# Reading an interface one substitution at a time: a minibinder on a TRIM16-like protein

The target is tripartite motif-containing protein 16-like protein from the anchovy *Engraulis encrasicolus*; the chain used here may be one domain of it. The binder is a minibinder of 70 residues. Every structure and every ranking below is computed, and no laboratory measurement of affinity supports any of them.

Target sequence: MLHCPSWPGQECSALLCFFPTGEQISIFRPSEPVTREDFLKYSHQLTLDPNTTHNHLKLSEGNRVAERVKMSQSYPDHPDRFNSVIQVMCSEATSTRCYWEVEWSGNEVLIAVSYKGLKRKGNDNDVKLGFNMNCWSLLYQSSYFYFYHNGKLSKLPRAQTPSRIGVYVDHRAGTLSFYSVSDNRTLLHKVETTFAEPLYPAFWLSSYDCKIKLSQ

Starting design: MTRVERFKSRALELIERLQEGDPDAKQAVKELFEEYGIKVPGIDAMSDAELIDLPNHWFFKDLDFDDDDQ

Here is the predicted structure of the unmutated complex.
């Protein structure tokens, strides 16, 4: 008797199954996305979580825009709020295939994914996107991209500054990919690892006038 | 670029140099911090691991250096 669990959507394509005869069969997963249409099939609506945002980030446009501002915003105290490092986390996580795009402006922005348990208070390495095992980050600083994970900074090959960054996660496969998005999607960096927990998009906006906008 | 942005760009360069084992990077961290008026007691005795954390720590700070009048 063949037993494959039911799965909503297309998440079960790579599971191994055995027939009673001992024969091993892989369950098909959809091919990795290549075209714009492929990526958009994995699009999810994302919003910035107002309970996590630092007081120097102004959220607007239905919590899809964050802007670095000089004047402190009057957000209520919250255990999940970053109180020192100028960061914000999204409300939604992924434990499946997920794709989103981030528009940005300014000279100093970090675009990341993180486990929920990232520390929020203080300014030690356990709080900072990129400085610990709980997060994986693409840093844009003055025309250069860097990959930042567990305190290791890696400068990426020079590329034209895009209008937006695409982020793709295949949680089950343990892949995270960052793309430069213009007319085409050009791979900037790919991570192959094991994700133990759902991933939340997260951002750091350092310089004044830095701004990010979540597409869709 | 603002003075803060220049500091942070140089901090990233030094983080890379420290990771690569550049023997001149430790002195360059000290010079950068002196240039921006950042006093760090005991900096001369810091290990390479401690020194790499120093520019990372300051990179993430909400800084407001006094920009001289233009």
């Amino acid at each position: 008797m063949l037993h494959c669990p039911s799965w909503p959507g297309q998440e079960c394509s790579a599971l191994l199954c055995f027939f009673p005869t001992g024969e091993q069969i892989s369950i098909f997963r959809p091919s990795e996305p290549v075209t714009r249409e492929d990526f958009l099939k994995y699009s999810h609506q994302l919003t910035l979580d107002p309970n996590t945002t630092h007081n120097h980030l102004k959220l607007s446009e239905g919590n899809r825009v964050a802007e670095r501002v000089k004047m402190s915003q009057s957000y209520p105290d919250h255990p999940d709020r970053f109180n020192s490092v100028i960061q914000v986390m999204c409300s939604e996580a992924t434990s499946t295939r997920c794709y989103w795009e981030v528009e940005w402006s300014g000279n100093e922005v970090l675009i990341a994914v993180s486990y929920k348990g990232l520390k929020r208070k203080g300014n030690d390495n356990d709080v900072k996107l990129g400085f610990n095992m709980n997060c994986w980050s693409l840093l844009y600083q003055s025309s250069y991209f860097y990959f930042y994970h567990n305190g290791k900074l890696s400068k990426l090959p020079r590329a034209q500054t895009p209008s937006r960054i695409g982020v793709y996660v295949d949680h089950r496969a343990g892949t995270l990919s960052f793309y430069s998005v213009s007319d085409n999607r050009t791979l900037l960096h790919k991570v192959e690892t094991t994700f133990a927990e759902p991933l939340y998009p997260a951002f750091w906006l350092s310089s004044y006038d830095c701004k990010i906008k979540l597409s869709q | 670029m603002t003075r803060v942005e220049r500091f942070k760009s140089r901090a990233l360069e030094l983080i890379e140099r420290l990771q690569e084992g550049d023997p001149d990077a430790k002195q360059a961290v000290k010079e950068l911090f002196e240039e921006y008026g950042i006093k760090v007691p005991g900096i001369d005795a810091m290990s390479d691991a401690e020194l790499i954390d120093l520019p990372n720590h300051w990179f993430f700070k909400d800084l407001d250096f006094d920009d001289d009048d233009q």

The starting design meets the target with two helices and a loop. On helix 1 of the binder, K8 pairs with the target's E108 through a salt bridge and hydrogen-bonds to S206. Further along, L12 rests on a patch made of the target's L139, Q141, Y146 and L153. I15 and Q19 also touch L153, while E16 lies against K155. On helix 3, N56 meets F131 and hydrogen-bonds to Y148, F59 covers L139 and W204, and F60 sits among V85, K128, F131 and W204. In the loop that follows, D62 forms a salt bridge with R68 and touches I86.

Each step changes the working design, meaning the best-ranked version so far. A variant takes over that role only if it ranks better.

## K8R

What happens if the lysine on helix 1 that pairs with the target's E108 becomes an arginine? K8R is favored by the calculation, and R8 enters the working design. Lysine already has the salt bridge to E108 and the hydrogen bond to S206. Arginine keeps both and adds contact with W204. Nearby, the binder's E5 now touches E108 and hydrogen-bonds to S207. A likely reason for the gain is that arginine keeps the positive charge while offering a larger, flatter head group to the tryptophan.

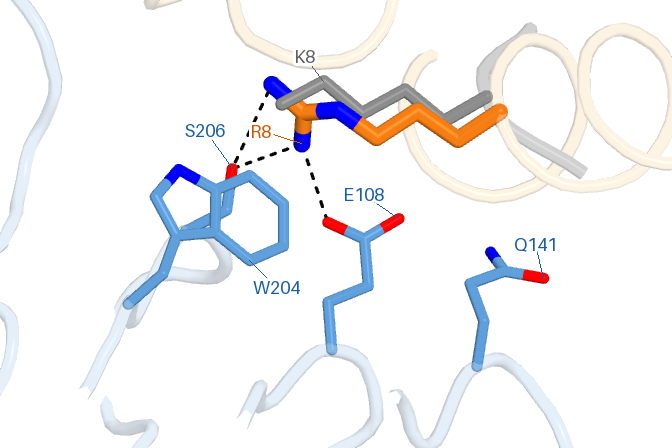
Close-up of K8R, with the old side chain in gray, the new one in orange and the target's E108, Q141, W204 and S206 in blue. Dashes in these pictures mark polar contacts in a single prediction; the text goes by what most predictions agree on, which may be fewer bonds.

## L12F

Can the leucine in the middle of helix 1 be exchanged for a phenylalanine? L12F is strongly disfavored by the calculation, so L12 stays. The leucine touches four target residues, L139, Q141, Y146 and L153. With phenylalanine, the model no longer gives a placement that can be trusted, so there are no new contacts to compare. The aromatic ring is bulkier than leucine, and it may simply be too large for this spot.

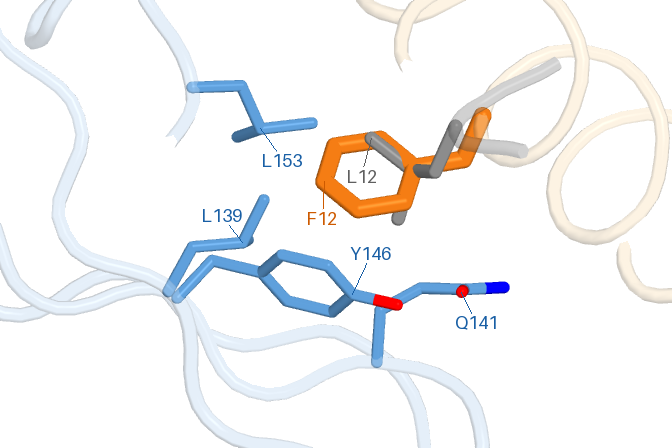
Close-up of L12F, with the target's L139, Q141, Y146 and L153.

## I15L

How does leucine compare with isoleucine at position 15, one turn further along helix 1? I15L is disfavored by the calculation, and the working design keeps its isoleucine. I15 touches the target's L153. L15 holds that contact and picks up another, with Y148. The two side chains are equally greasy and contain the same atoms, so the contacts do not explain the lower ranking.

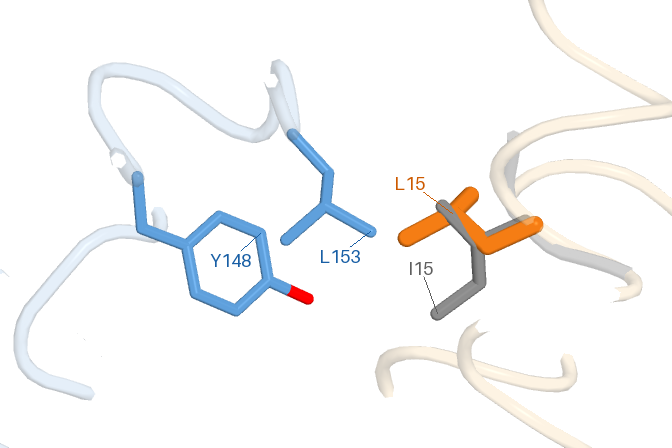
Close-up of I15L, with the target's Y148 and L153.

## D53N

Does the charge on D53, at the edge of the interface on helix 3, matter? D53N leaves the ranking about level, and the aspartate stays. D53 makes only fleeting contact with the target's N125, and N53 is just as loosely placed, this time near F131. With so little contact on either side of the change, a level result is unsurprising.

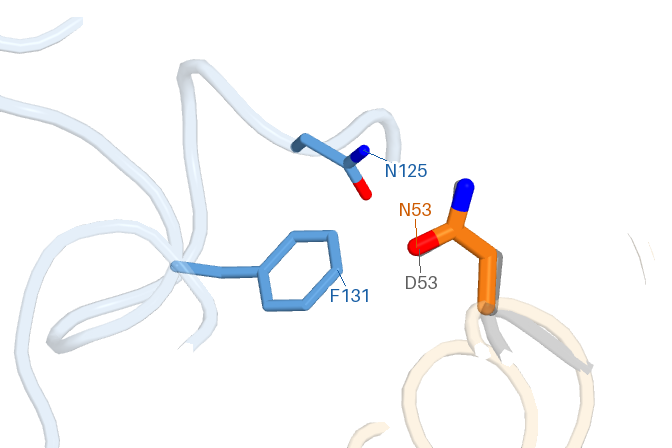
Close-up of D53N, with the target's N125 and F131.

## R8S

What if the arginine at position 8 is cut down to a serine? R8S is strongly disfavored by the calculation, and R8 remains. In the working design R8 touches E108 and W204, forms a salt bridge with E108 and hydrogen-bonds to S206. Serine is small and uncharged, so it cannot form that salt bridge, and the model offers no reliable pose for the variant. Losing the charge opposite E108 is a probable cause.

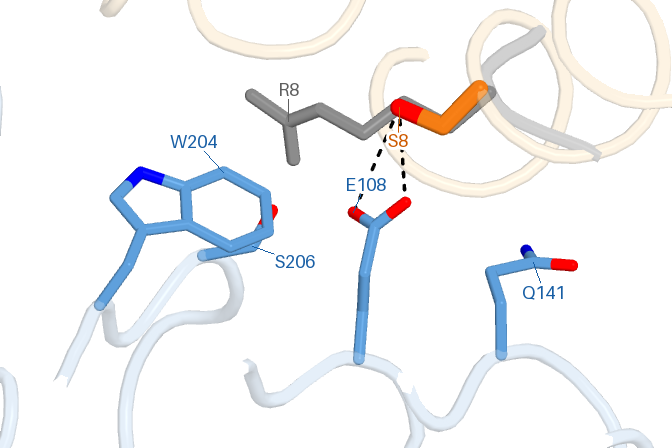
Close-up of R8S, with the target's E108, Q141, W204 and S206.

## S9A

Is the hydroxyl group of S9, the next residue on helix 1, doing anything for binding? S9A makes no real difference to the calculation, and the serine is kept. Before and after the substitution, residue 9 only grazes the target's Q141. The hydroxyl has no recorded hydrogen bond to the target, which fits its removal going unnoticed.

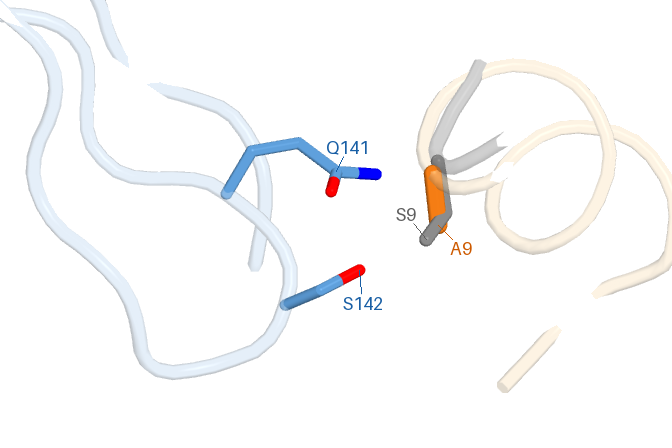
Close-up of S9A, with the target's Q141 and S142.

## L12I

Position 12 again: can isoleucine, which matches leucine in size, take over the patch? L12I is disfavored by the calculation, so the leucine stays in the working design. L12 reaches L139, Q141, Y146 and L153, whereas I12 keeps only Y146 and L153. Isoleucine is just as nonpolar but branches closer to the backbone, and that difference in shape may be what costs it the other two contacts.

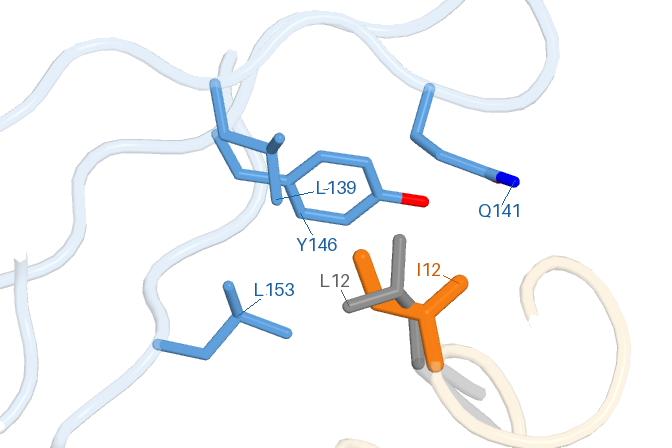
Close-up of L12I, with the target's L139, Q141, Y146 and L153.

## R8Y

Could a tyrosine at position 8 make up for the arginine by using its ring near the target's W204? R8Y is strongly disfavored by the calculation, and R8 is retained. The arginine combines contact with W204, a salt bridge to E108 and a hydrogen bond to S206. Tyrosine brings an aromatic ring and a hydroxyl but no positive charge, and the variant's pose is too uncertain to read. The missing charge is again the simplest explanation.

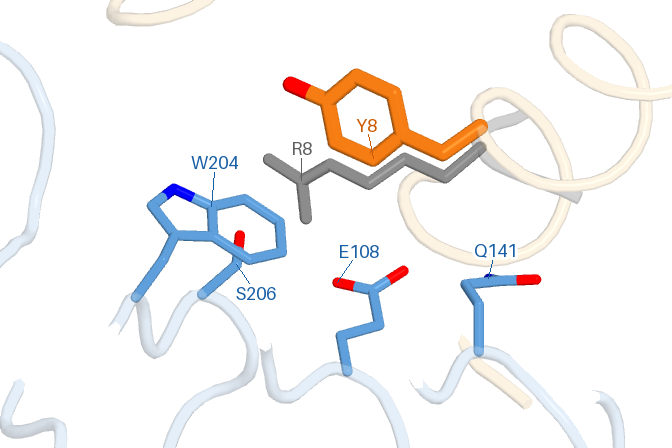
Close-up of R8Y, with the variant laid onto the earlier design's pose, beside the target's E108, Q141, W204 and S206.

## F60W

Is there room for a larger aromatic residue at position 60 on helix 3? F60W comes out about even in the calculation, and the phenylalanine stays. In the working design F60 touches the target's V85, L110, K128, Y148 and W204. W60 keeps all five and adds L129. Both residues are large, aromatic and mostly nonpolar, which may be why they are interchangeable here; the extra contact brings no predicted gain.

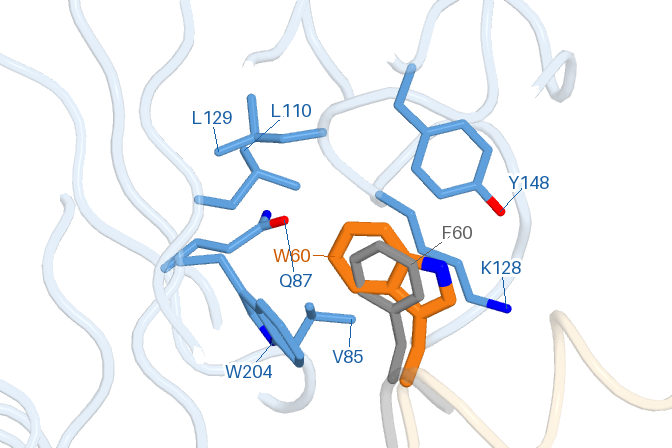
Close-up of F60W, with the target's V85, Q87, L110, K128, L129, Y148 and W204.

## E16M/F59H/F60I

What becomes of the interface when helix 1 and helix 3 change together, with methionine at 16, histidine at 59 and isoleucine at 60? E16M/F59H/F60I is strongly disfavored by the calculation, and none of the three is carried forward. Before the change, E16 lies against the target's K155, F59 covers L139, Q141 and W204, and F60 fills its place among V85, L110, K128, Y148 and W204. Afterward none of the three has a dependable position. Two aromatic side chains disappear at once, a plausible source of the damage, but the step cannot divide the blame among its substitutions.

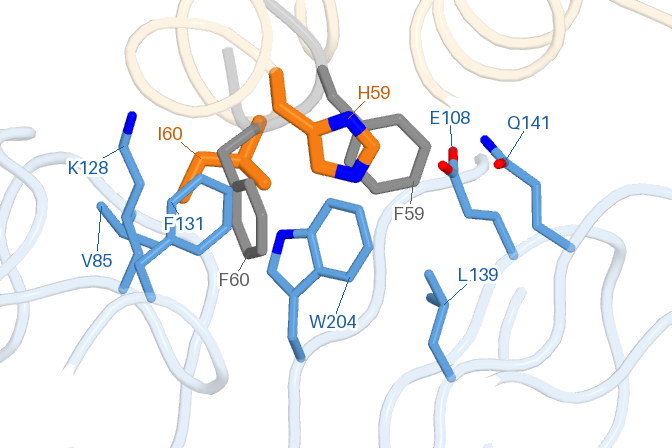
Close-up of F59H and F60I, with the target's V85, E108, K128, F131, L139, Q141 and W204.

## D62N

Does the loop residue D62 need its negative charge, or will a neutral asparagine of similar size serve? D62N is disfavored by the calculation, and the aspartate stays. D62 forms a salt bridge with the target's R68 and touches I86. N62 still touches I86 and still hydrogen-bonds to R68, but the salt bridge is gone. The drop suggests that the opposite charges are worth more here than a neutral hydrogen bond.

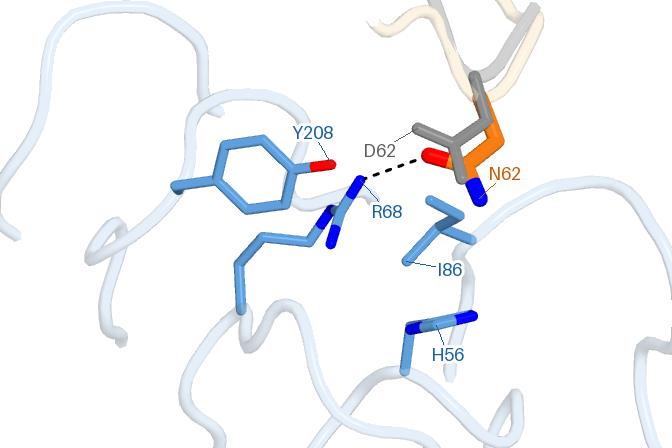
Close-up of D62N, with the target's H56, R68, I86 and Y208.

## V4I/R8Q/E16A

How does helix 1 fare with isoleucine at 4, glutamine at 8 and alanine at 16? V4I/R8Q/E16A is strongly disfavored by the calculation, and the working design is unchanged. V4 hardly meets the target's E108, R8 holds its salt bridge and hydrogen bond there, and E16 lies against K155. In the variant, all three positions lack a reliable pose. Glutamine is polar but uncharged, so the lost salt bridge to E108 is one likely contributor, although the three effects cannot be separated.

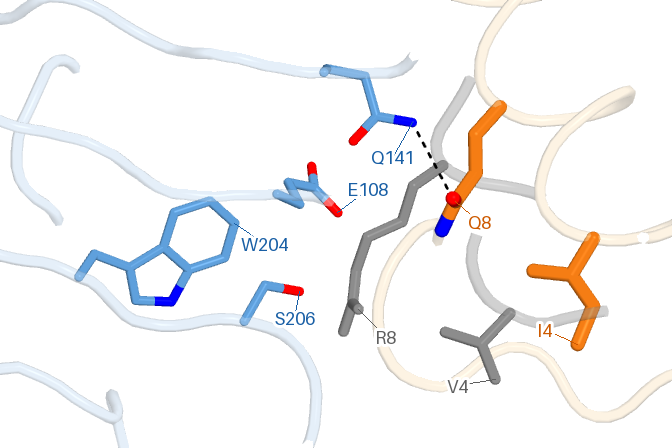
Close-up of V4I and R8Q, with the target's E108, Q141, W204 and S206.

## E16L

What does a leucine do at position 16 when it is the only change? E16L is strongly favored by the calculation, and L16 joins the working design. E16 touches only the target's K155. L16 keeps that contact and adds L153, the same residue that L12, I15 and Q19 already touch. Elsewhere, E5 loses its hydrogen bond to S207. The gain may come from placing a nonpolar side chain against a nonpolar neighbor.

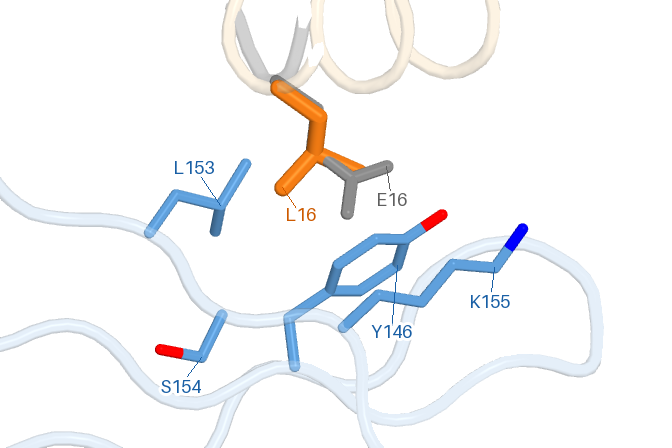
Close-up of E16L, with the target's Y146, L153, S154 and K155.

## L16N/F59R/F60E

Can the interface accept polar and charged residues at three of its nonpolar positions, with asparagine at 16, arginine at 59 and glutamate at 60? L16N/F59R/F60E is strongly disfavored by the calculation, and all three original residues stay. L16 touches L153 and K155, F59 covers L139, Q141 and W204, and F60 meets L110, K128, F131 and W204. The variant has no pose firm enough to interpret. Putting charge and polarity where greasy side chains sat probably hurts, but the share of each substitution is unknown.

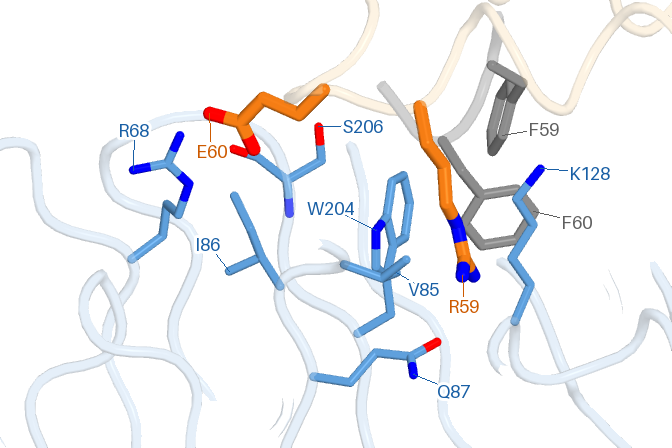
Close-up of F59R and F60E, with the variant laid onto the earlier design's pose, beside the target's R68, V85, I86, Q87, K128, W204 and S206.

## P55L/N56A/K61A

What follows from reworking the end of helix 3 and the start of the loop, with leucine at 55 and alanine at 56 and 61? P55L/N56A/K61A is favored by the calculation, and all three enter the working design. Residues 55 and 61 have no lasting contact with the target before or after. N56 touches F131 and hydrogen-bonds to Y148; A56 keeps F131 but gives up the hydrogen bond. Elsewhere, Q19 gains contact with K152, and F60 trades F131 for V85. These small shifts do not clearly explain the improvement, and no single substitution can be credited with it.

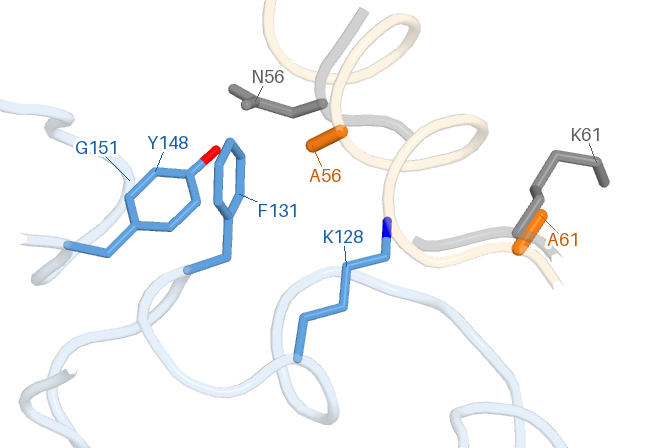
Close-up of N56A and K61A, with the target's K128, F131, Y148 and G151.

## D53I

Would a greasy isoleucine do better than aspartate at position 53? D53I ranks about the same in the calculation, and D53 remains. In the current working design D53 hydrogen-bonds to the target's N125, while I53 only brushes against that residue. Losing this hydrogen bond carries no visible penalty, so it probably contributes little to the predicted binding.

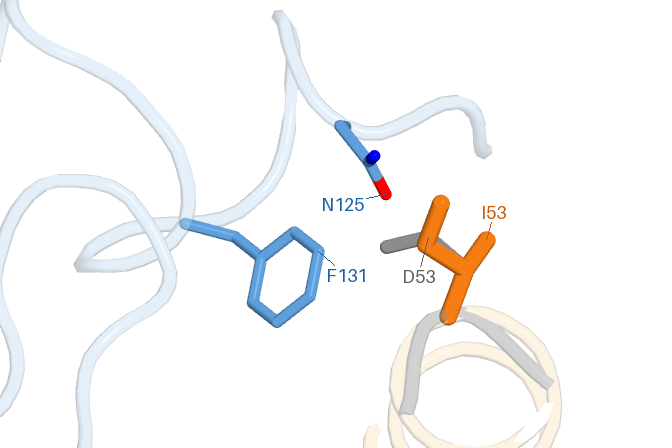
Close-up of D53I, with the target's N125 and F131.

## D67E

Does lengthening an acidic side chain in the binder's tail change anything? D67E is neutral in the calculation, and the aspartate is kept. Neither D67 nor E67 has a stable contact with the target. The charge is the same and only the length differs, so there is little here for the interface to feel.

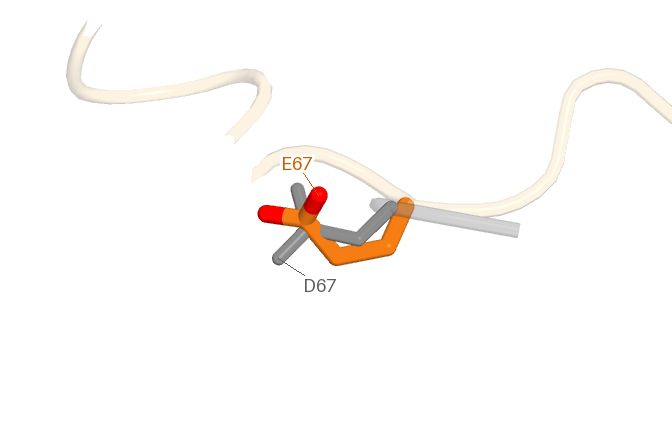
Close-up of D67E, with no target residue close enough to be drawn.

## E5Q

Near the start of helix 1, does E5 need its charge? E5Q leaves the ranking essentially unchanged, and the glutamate stays. E5 hydrogen-bonds to the target's N107 and touches N107 and E108, while its backbone hydrogen-bonds to Q141. Q5 keeps the contact with N107 and the backbone hydrogen bond, but loses the side-chain hydrogen bond and the touch on E108. Removing a negative charge close to E108 may offset what is lost.

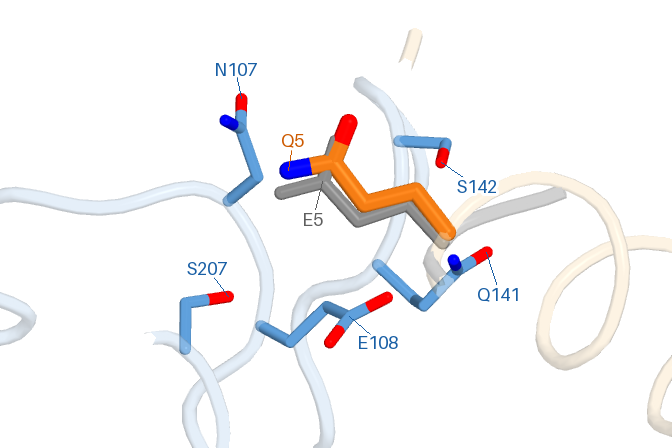
Close-up of E5Q, with the target's N107, E108, Q141, S142 and S207.

## The final design

The best-ranked design carries K8R, E16L, P55L, N56A and K61A, and the calculation strongly favors it over the starting design.

Final design: MTRVERFRSRALELILRLQEGDPDAKQAVKELFEEYGIKVPGIDAMSDAELIDLLAHWFFADLDFDDDDQ

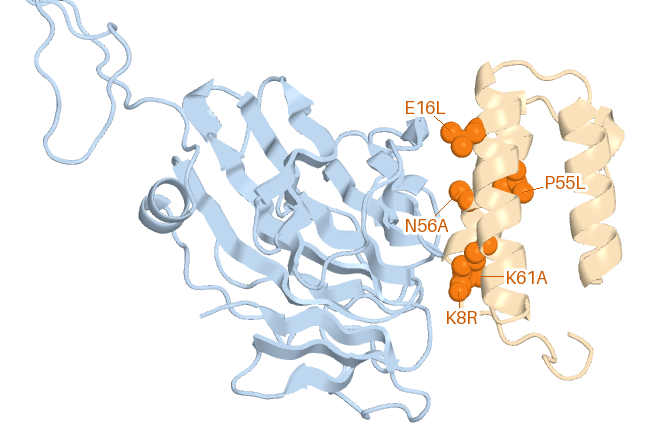
The whole final complex, with the target in pale blue, the binder in pale orange and the side chains that differ from the start as orange spheres.

## What this target wants from a binder

The predictions favor a positive charge at position 8, facing the target's E108. Arginine ranks above lysine, and serine and tyrosine both fall far behind. Glutamine fares badly too, though only in company with other changes.

Along the rest of helix 1, they favor nonpolar side chains of a particular shape around L153: leucine at 12, isoleucine at 15 and leucine at 16. At 12, both phenylalanine and isoleucine lose ground; at 15, leucine does. At 16, leucine clearly beats glutamate, while methionine, alanine and asparagine were tried only within groups that failed in the calculation, so their own effects remain open.

On helix 3, F59 and F60 cover a surface that includes the target's W204. Tryptophan is as good as phenylalanine at 60. Replacing both aromatics together goes with a steep predicted loss, though always alongside a change at 16. In the loop, an aspartate at 62 suits R68 better than a neutral asparagine.

Positions 5, 9, 53 and 67 tolerate the substitutions tried, so they offer freedom more than gain. Alanine at 56 is acceptable as part of a favorable group, even without the hydrogen bond to Y148. What the predictions advise against is removing the charge at 8 or 62, changing the shape of the side chains at 12 and 15, and giving up both aromatics at 59 and 60.